An exposed β-strand edge poses an awkward chemical problem: its backbone needs hydrogen-bond partners in the proper register, while the greasy side chains on either face need covering without crowding. The target, U6 snRNA-associated Sm-like protein LSm1, presents such an edge. All structures and binding effects here come from computation rather than measurement.

Target sequence: EKHLVLLRDGRTLIGFLRSIDQFANLVLHQTVERIHVGKKYGDIPRGIFVVRGENVVLLGEIDLEKESDTPLQQVSIEEILEEQRVEQQAKQESEKLKVQALKERGLSVPRADTLDEY

Starting binder: GEEAERRVEELIERGEEIVRQDPSIRVVMLLMPNPDDPEGREYEIYVLRGSRLARLIRERYGIEDEPVSELLARARASARQYARVLRLFANQ

Predicted complex (target, then binder):
Amino acid sequence: EKHLVLLRDGRTLIGFLRSIDQFANLVLHQTVERIHVGKKYGDIPRGIFVVRGENVVLLGEIDLEKESDTPLQQVSIEEILEEQRVEQQAKQESEKLKVQALKERGLSVPRADTLDEY
Amino acid sequence: GEEAERRVEELIERGEEIVRQDPSIRVVMLLMPNPDDPEGREYEIYVLRGSRLARLIRERYGIEDEPVSELLARARASARQYARVLRLFANQ
């Protein structure tokens, strides 16, 4: 059956479960890596992909009869990577502003630098 | 540490949102904080459904098959995980 797998490293895989080996590794085929940004997603083909069970954060079975009812919009790989870049940049800018505001108020984010860092 | 724990929680929250938005997905397994560790620093795999895949994972990791009500009772000490379990099952 078709499965969605969220891994500990942040990747989301969509693929068909071919087998489970003796070490509880999941062997998926026709696998895509799915990138979600807002209500859009894009898929990167990965082919055969082996997943260690201990790296699974969430495992779902996909009901093929309901798959077409998803409200998510599929876009091209190029578009989803650009959307992801924009989202990451916005998050990065927001975090930078938070750090700057803390420093301006006399608060600092404690961080021990290495002895050779100057 | 706190930062690694925060990142895992962000991943679980992302997974919950994906499942909430997509009615075609039925949750089979979820990584959860150990309910006997209220700090939430240790995580266990919980098998929530009786599919063939879920059975094999349970057998490999020695996870007992539990009713959802028992899982919720054990997770109660971790308020974040209790709320997450309720949200996921509300989407089933």

The 92-residue binder lays its first strand alongside target V57 to E61. Its first helix covers target R8, H36 and L58, while its second meets target L17, I20 and L59. Each mutant is made from, and compared with, the best design so far, called the parent sequence.

## Mutant 1: R60->K

The R60->K mutant is expected to show binding on par with the parent sequence. In the binder's second helix, arginine rests against target Q22, whereas lysine hydrogen-bonds to the backbone of target I20 and lies against D21. One long, basic side chain seems to serve as well as the other, and the substitution is not kept.

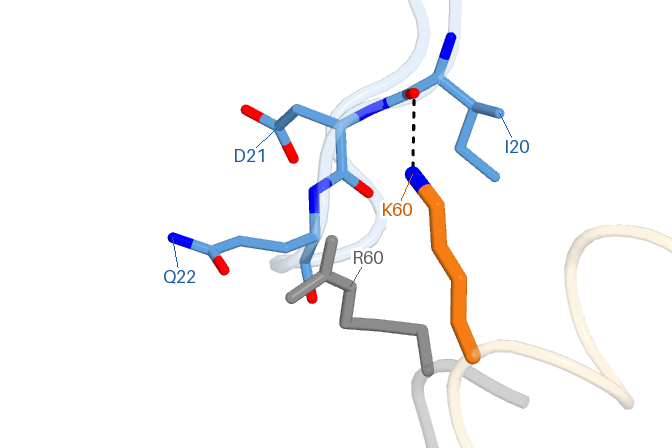
R60->K near target I20, D21 and Q22, with the old binder laid onto the new pose, the old side chain gray, the new one orange and target residues blue. In every panel, a dashed line is a polar contact in that particular model; the text goes by what most predictions agree on, which may be fewer bonds.

## Mutant 2: S24->Y

S24->Y is predicted to leave the binder holding the target less tightly. This loop serine makes a backbone hydrogen bond with target D63 and nestles against K66. With tyrosine, the binder cannot be placed reliably, perhaps because the ring is too bulky for the entrance to the paired strand. Serine stays.

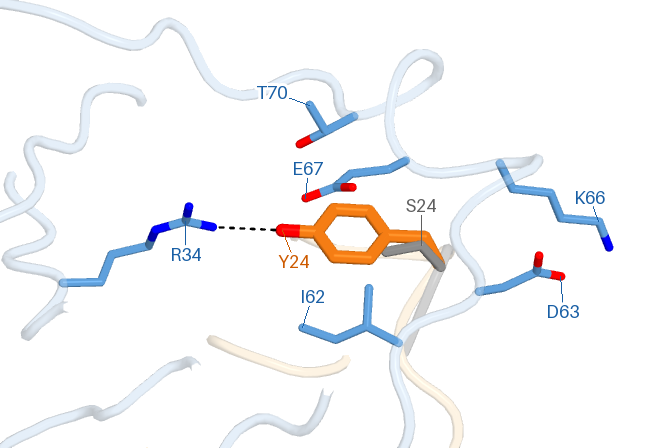
S24->Y with target R34, I62, D63, K66, E67 and T70.

## Mutant 3: V19->N

The V19->N mutant is predicted to bind less strongly than the parent sequence. Valine, in the first helix, makes a hydrophobic contact with target L58, and the mutant has no well-defined bound arrangement. Burying an amide against leucine would likely cost hydration without supplying a hydrogen-bond partner. Valine is retained.

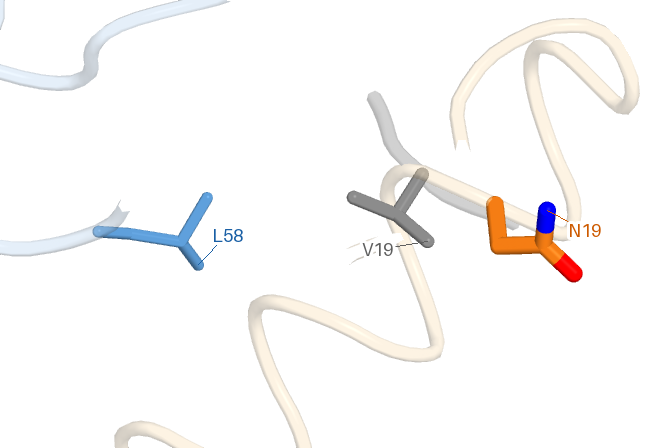
V19->N beside target L58.

## Mutant 4: L11->V, I25->R, Y61->E

With L11->V, I25->R and Y61->E together, the computed strength of binding shrinks. Beforehand, binder L11 leans on target R8, binder I25 skirts target L4 and the edge strand, and binder Y61 covers target A24 while hydrogen-bonding to the backbone of target E54. No dependable complex emerges afterwards. Lost packing or poorly placed charges could be responsible, but the effects cannot be separated, and all are dropped.

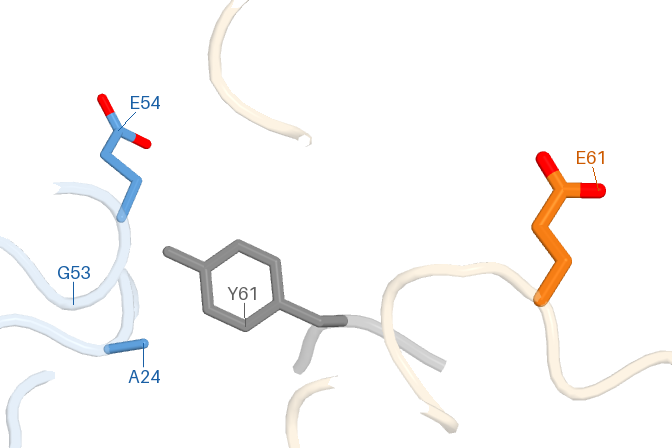
Y61->E near target A24, G53 and E54, with the mutant laid onto the earlier design's pose.

## Mutant 5: M29->A

The M29->A mutant is expected to show much stronger binding than the parent sequence. Methionine, midway along the binder's pairing strand, touches target V56 and L59. Alanine keeps both the backbone hydrogen bonding and the packing with L59, while I45 on the binder's second strand now reaches target V56. My reading is that methionine is more than this space comfortably holds, and a methyl group lets the sheets settle together. This becomes the parent sequence.

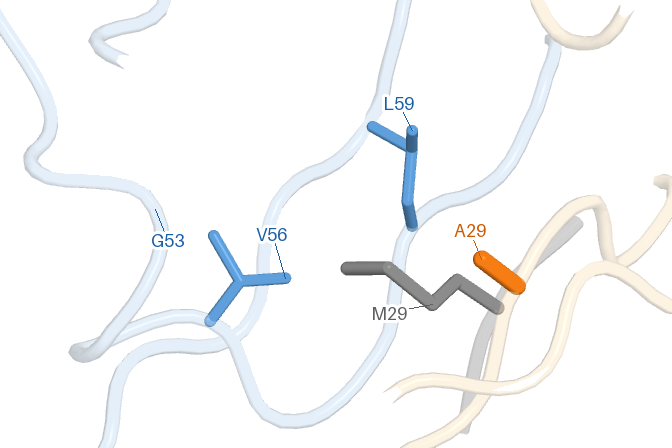
M29->A with target G53, V56 and L59.

## Mutant 6: L31->I

L31->I is predicted to loosen the binder's hold. This strand position keeps its backbone bond to target V57, but its side chain shifts from V57 to V56. Binder I25 gains target L4, while binder V19, V28 and I45 lose their packing against target L58, L59 and V56, respectively. Branching nearer the backbone appears to disturb the fit in these surroundings, so the parent sequence stands.

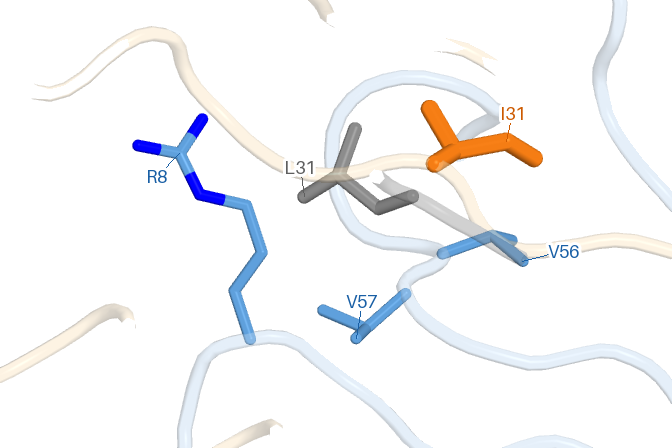
L31->I with target R8, V56 and V57.

## Mutant 7: V27->Q, A29->W, S51->K

The mutant carrying V27->Q, A29->W and S51->K is modelled as binding far less strongly. In the parent sequence, binder V27 grazes target L58 to G60, binder A29 pairs with target L59, and the binder's loop residue S51 meets target E61. The mutant finds no convincing placement and is discarded. Tryptophan is my suspect, given the benefit of shrinking that position, though it is not tested alone.

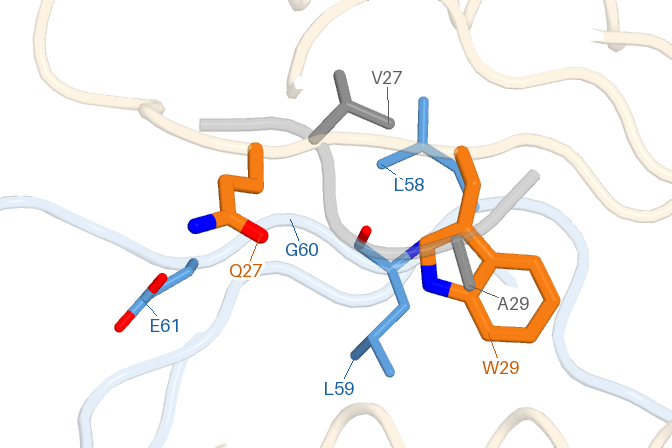
A29->W and V27->Q along target L58, L59, G60 and E61.

## Mutant 8: R14->P, L53->F, R60->L

For R14->P, L53->F and R60->L, predicted binding strength falls sharply. Proline removes the binder's hydrogen bond to the backbone of target G10 and may distort the first helix. In the second helix, phenylalanine keeps target L17 but trades H3 and L59 for I20, and leucine reaches target Q22 where the parent's arginine has no settled partner. Binder I45 also loses target V56. Blame cannot be apportioned, and none is kept.

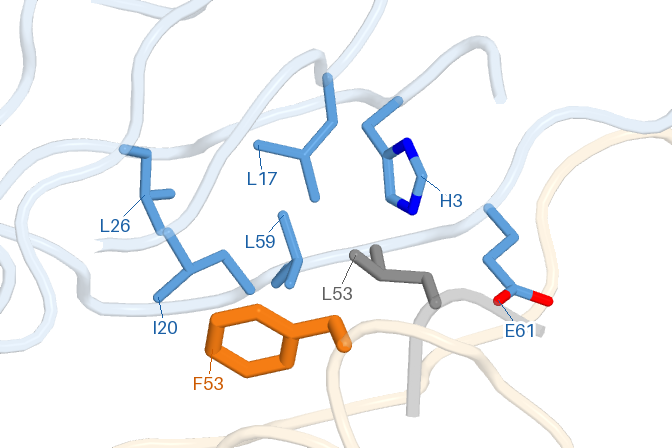
L53->F among target H3, L17, I20, L26, L59 and E61.

## Mutant 9: L30->V, R52->K, I57->A

The L30->V, R52->K and I57->A mutant is expected to bind more weakly. On the binder's strand, leucine lies against target L58, which valine only brushes. Either basic residue at loop position 52 just reaches target E61, and alanine at 57 gives up a light touch on target L59. Binder L53 also loses target H3. Trimming hydrophobic side chains plausibly leaves the interface underfilled, and the set is dropped.

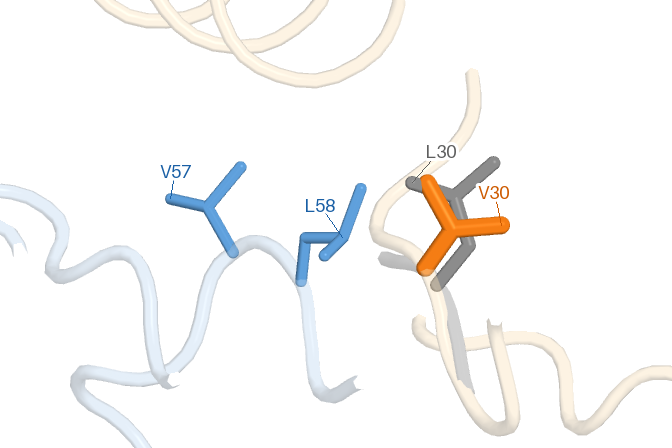
L30->V beside target V57 and L58.

## Mutant 10: R14->L

As modelled, R14->L leaves the binder attached far less tightly. Arginine hydrogen-bonds from the first helix to the backbone of target G10, whereas leucine has no side-chain donor and finds no lasting contact. Since leucine suits a helix well, the missing polar interaction is a likelier cause than a damaged fold. Arginine stays.

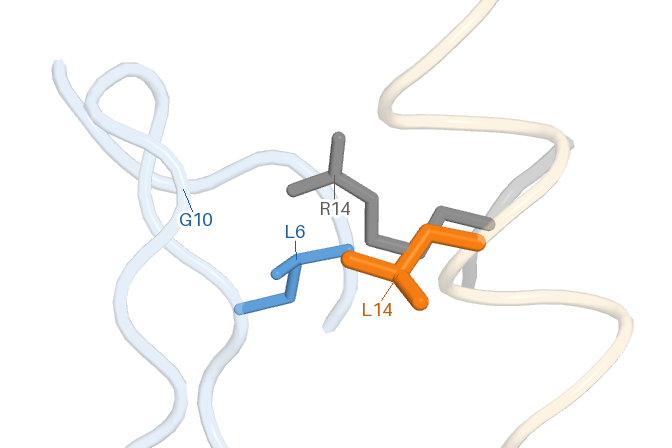
R14->L near target L6 and G10.

## Mutant 11: D22->S

The D22->S mutant is expected to bind much less strongly than the parent sequence. This loop aspartate only skims target T70, yet with serine the binding geometry becomes uncertain. The contacts do not explain so large an effect, although aspartate might help shape the turn into the pairing strand. It is retained.

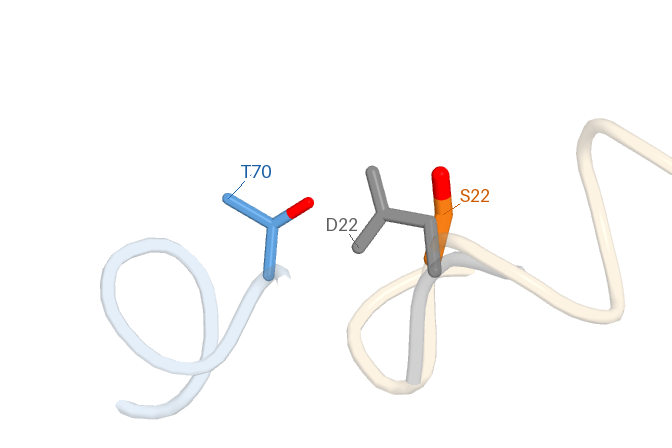
D22->S beside target T70.

## Mutant 12: V8->A

For V8->A, the modelled strength of binding declines. Neither residue at this first-helix position consistently touches the target, but binder I45 loses its contact with target V56. The effect looks indirect, possibly through looser packing within the binder, and valine stays.

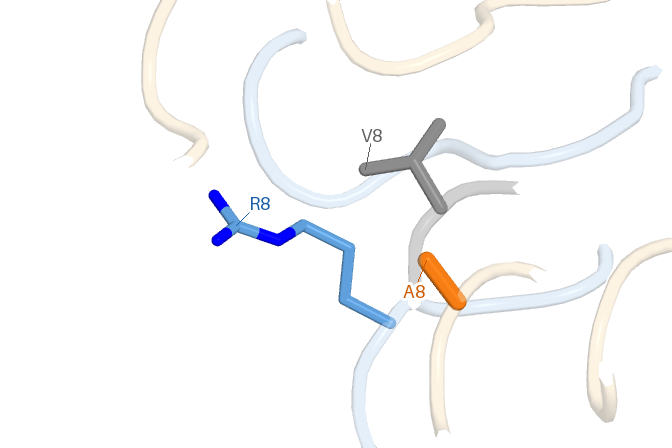
V8->A with target R8.

## Mutant 13: V28->Q

The V28->Q mutant is expected to match the parent sequence in binding. Glutamine preserves the strand's backbone bond to target L59 and its packing against L59 and E61, adding G60. Binder I18 gains target L4, while binder L30, L53 and L56 lose target L58, H3 and I20, respectively. Gains and losses seem to cancel, and the parent sequence is unchanged.

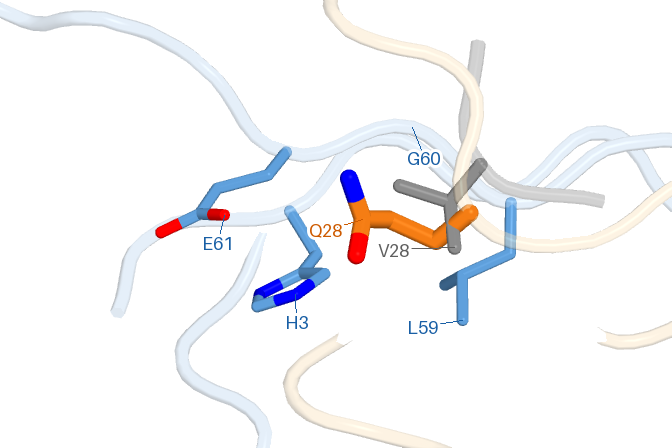
V28->Q with target H3, L59, G60 and E61.

## Mutant 14: R7->V

R7->V is predicted to weaken the binder's grip a great deal. The first-helix arginine makes only glancing contact with target R8, D9 and G10, and the valine mutant has no trustworthy bound position. Those contacts hardly account for the loss; attraction to target D9 or valine's poorer fit to a helix might contribute. Arginine is kept.

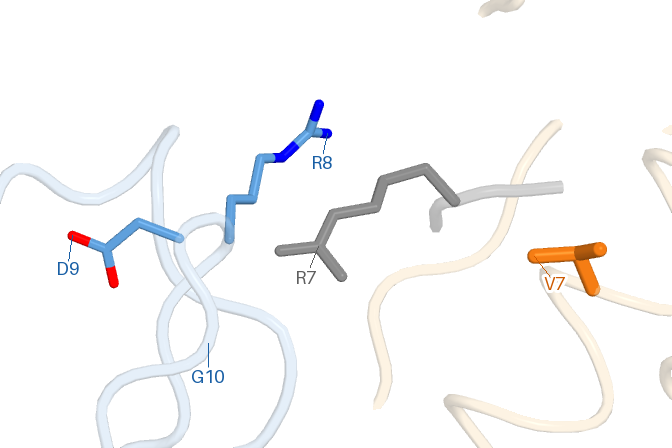
R7->V near target R8, D9 and G10, with the mutant laid onto the earlier design's pose.

## Mutant 15: L31->I, Y43->P, I45->V

The mutant combining L31->I, Y43->P and I45->V is predicted to bind far more strongly. Isoleucine 31 retains the backbone bond to target V57 and covers both V56 and V57, where leucine covers only V57. The shorter valine 45 withdraws from target V56, and loop position 43 has no persistent target contact before or after. Elsewhere, binder L11 gains target L6, binder P33 meets target V57, and the backbone of binder P38 hydrogen-bonds to target R8.

L31->I alone is unfavorable in this same parent sequence, so one or both companions matter. Valine may make room for isoleucine, or proline may reshape the loop. All three pass into the new parent sequence.

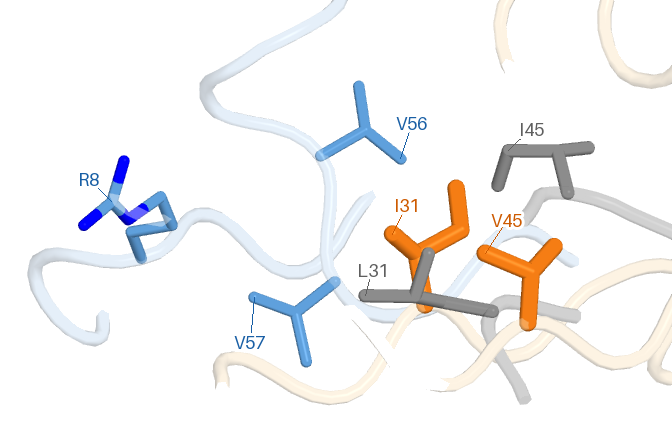
L31->I and I45->V with target R8, V56 and V57.

## Mutant 16: E3->S, R26->F, L53->Y

With E3->S, R26->F and L53->Y, computed binding strength drops steeply. Serine, early in the first helix, loses faint contacts with target R111, T114 and L115. Phenylalanine keeps the strand's backbone bond to target E61 but puts a nonpolar ring against acidic D63. Tyrosine holds target I20 yet loses L59. Either the missing positive charge or the poorer hydrophobic fit could contribute, but neither is isolated, and the set is rejected.

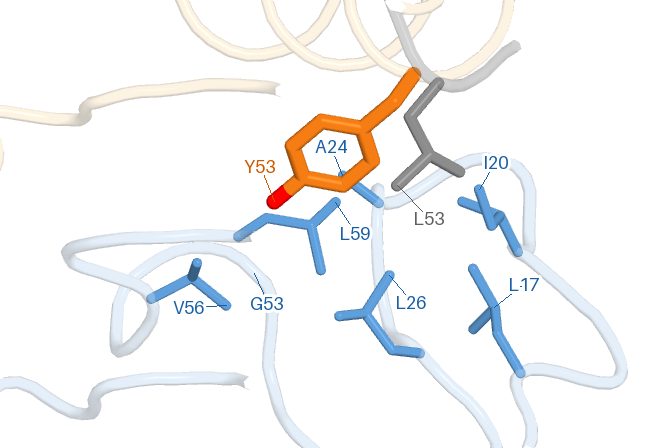
L53->Y among target L17, I20, A24, L26, G53, V56 and L59.

## Mutant 17: R6->L, R52->L, R60->W

The R6->L, R52->L and R60->W mutant is expected to show far weaker binding. Of these binder arginines, only R60 steadily touches the target, at A24, and the mutant yields no credible complex. The contacts say little here, though replacing so much charge with hydrophobic surface might upset the fold or its attraction to acidic target residues. The arginines stay.

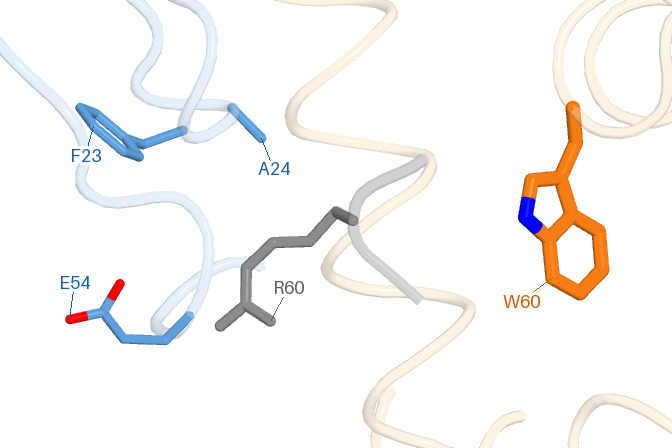
R60->W near target F23, A24 and E54, with the mutant laid onto the earlier design's pose.

## Mutant 18: V8->L

For V8->L, the predicted strength of binding persists. Valine makes no regular target contact from the first helix, while the longer leucine just reaches target V57, and binder V27 gains packing against target L58. The extra bulk seems tolerated without clear benefit and is not carried forward.

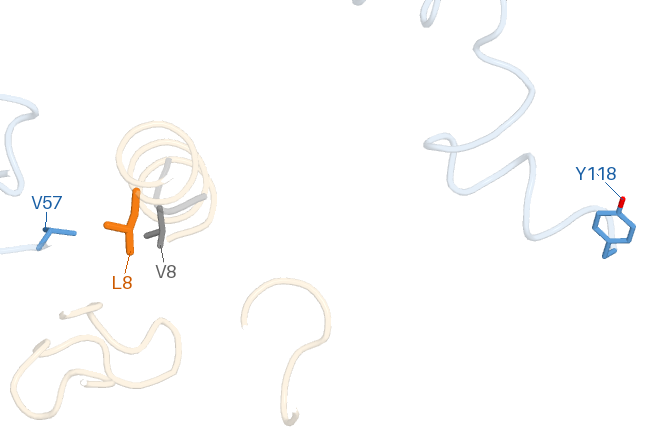
V8->L with target V57 and Y118.

## The resulting design

The best design overall is mutant 15, carrying M29->A, L31->I, Y43->P and I45->V. It is predicted to bind far more strongly than the starting binder, and its interface is modelled with confidence.

Final binder: GEEAERRVEELIERGEEIVRQDPSIRVVALIMPNPDDPEGREPEVYVLRGSRLARLIRERYGIEDEPVSELLARARASARQYARVLRLFANQ

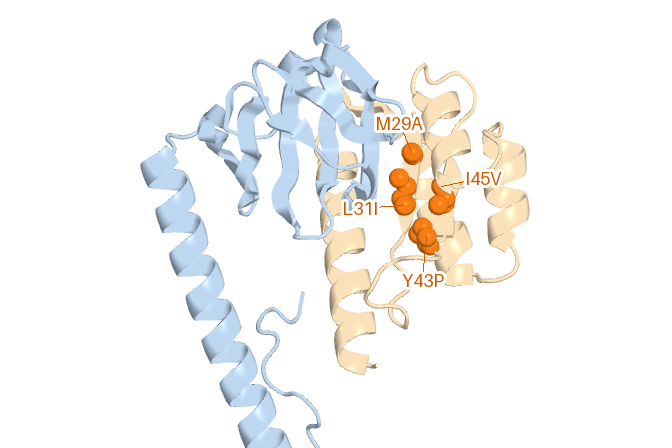
The whole final complex, with the target pale blue, the binder pale orange and side chains that differ from the start as orange spheres.

The predictions favor a binder built around backbone pairing, with binder S24, R26, V28, A29 and I31 running along target D63, E61, L59 and V57. Small side chains are preferred at binder 24 and 29, whereas 28 accepts valine or glutamine. Position 31 suits an aliphatic residue, with isoleucine favored only in the company of P43 and V45 among the combinations tried.

On either side of that strand, the models favor hydrophobic cover. Binder L11 lies over target L6, R8 and V57, and binder L53, L56 and I57 share target I20 and L59. Valine is preferable to asparagine at binder 19. Aromatic rings at 53 and shorter side chains at 30 and 57 look unpromising, though each is seen only alongside other substitutions.

At the rim, the predictions favor keeping binder R14 as a donor to the backbone of target G10, along with binder R7, which in the final model hydrogen-bonds to the backbone of target T114, and binder D22. They argue against crowding the paired strand, putting polar groups against its hydrophobic flanks, and removing charged residues merely because their contacts look slight.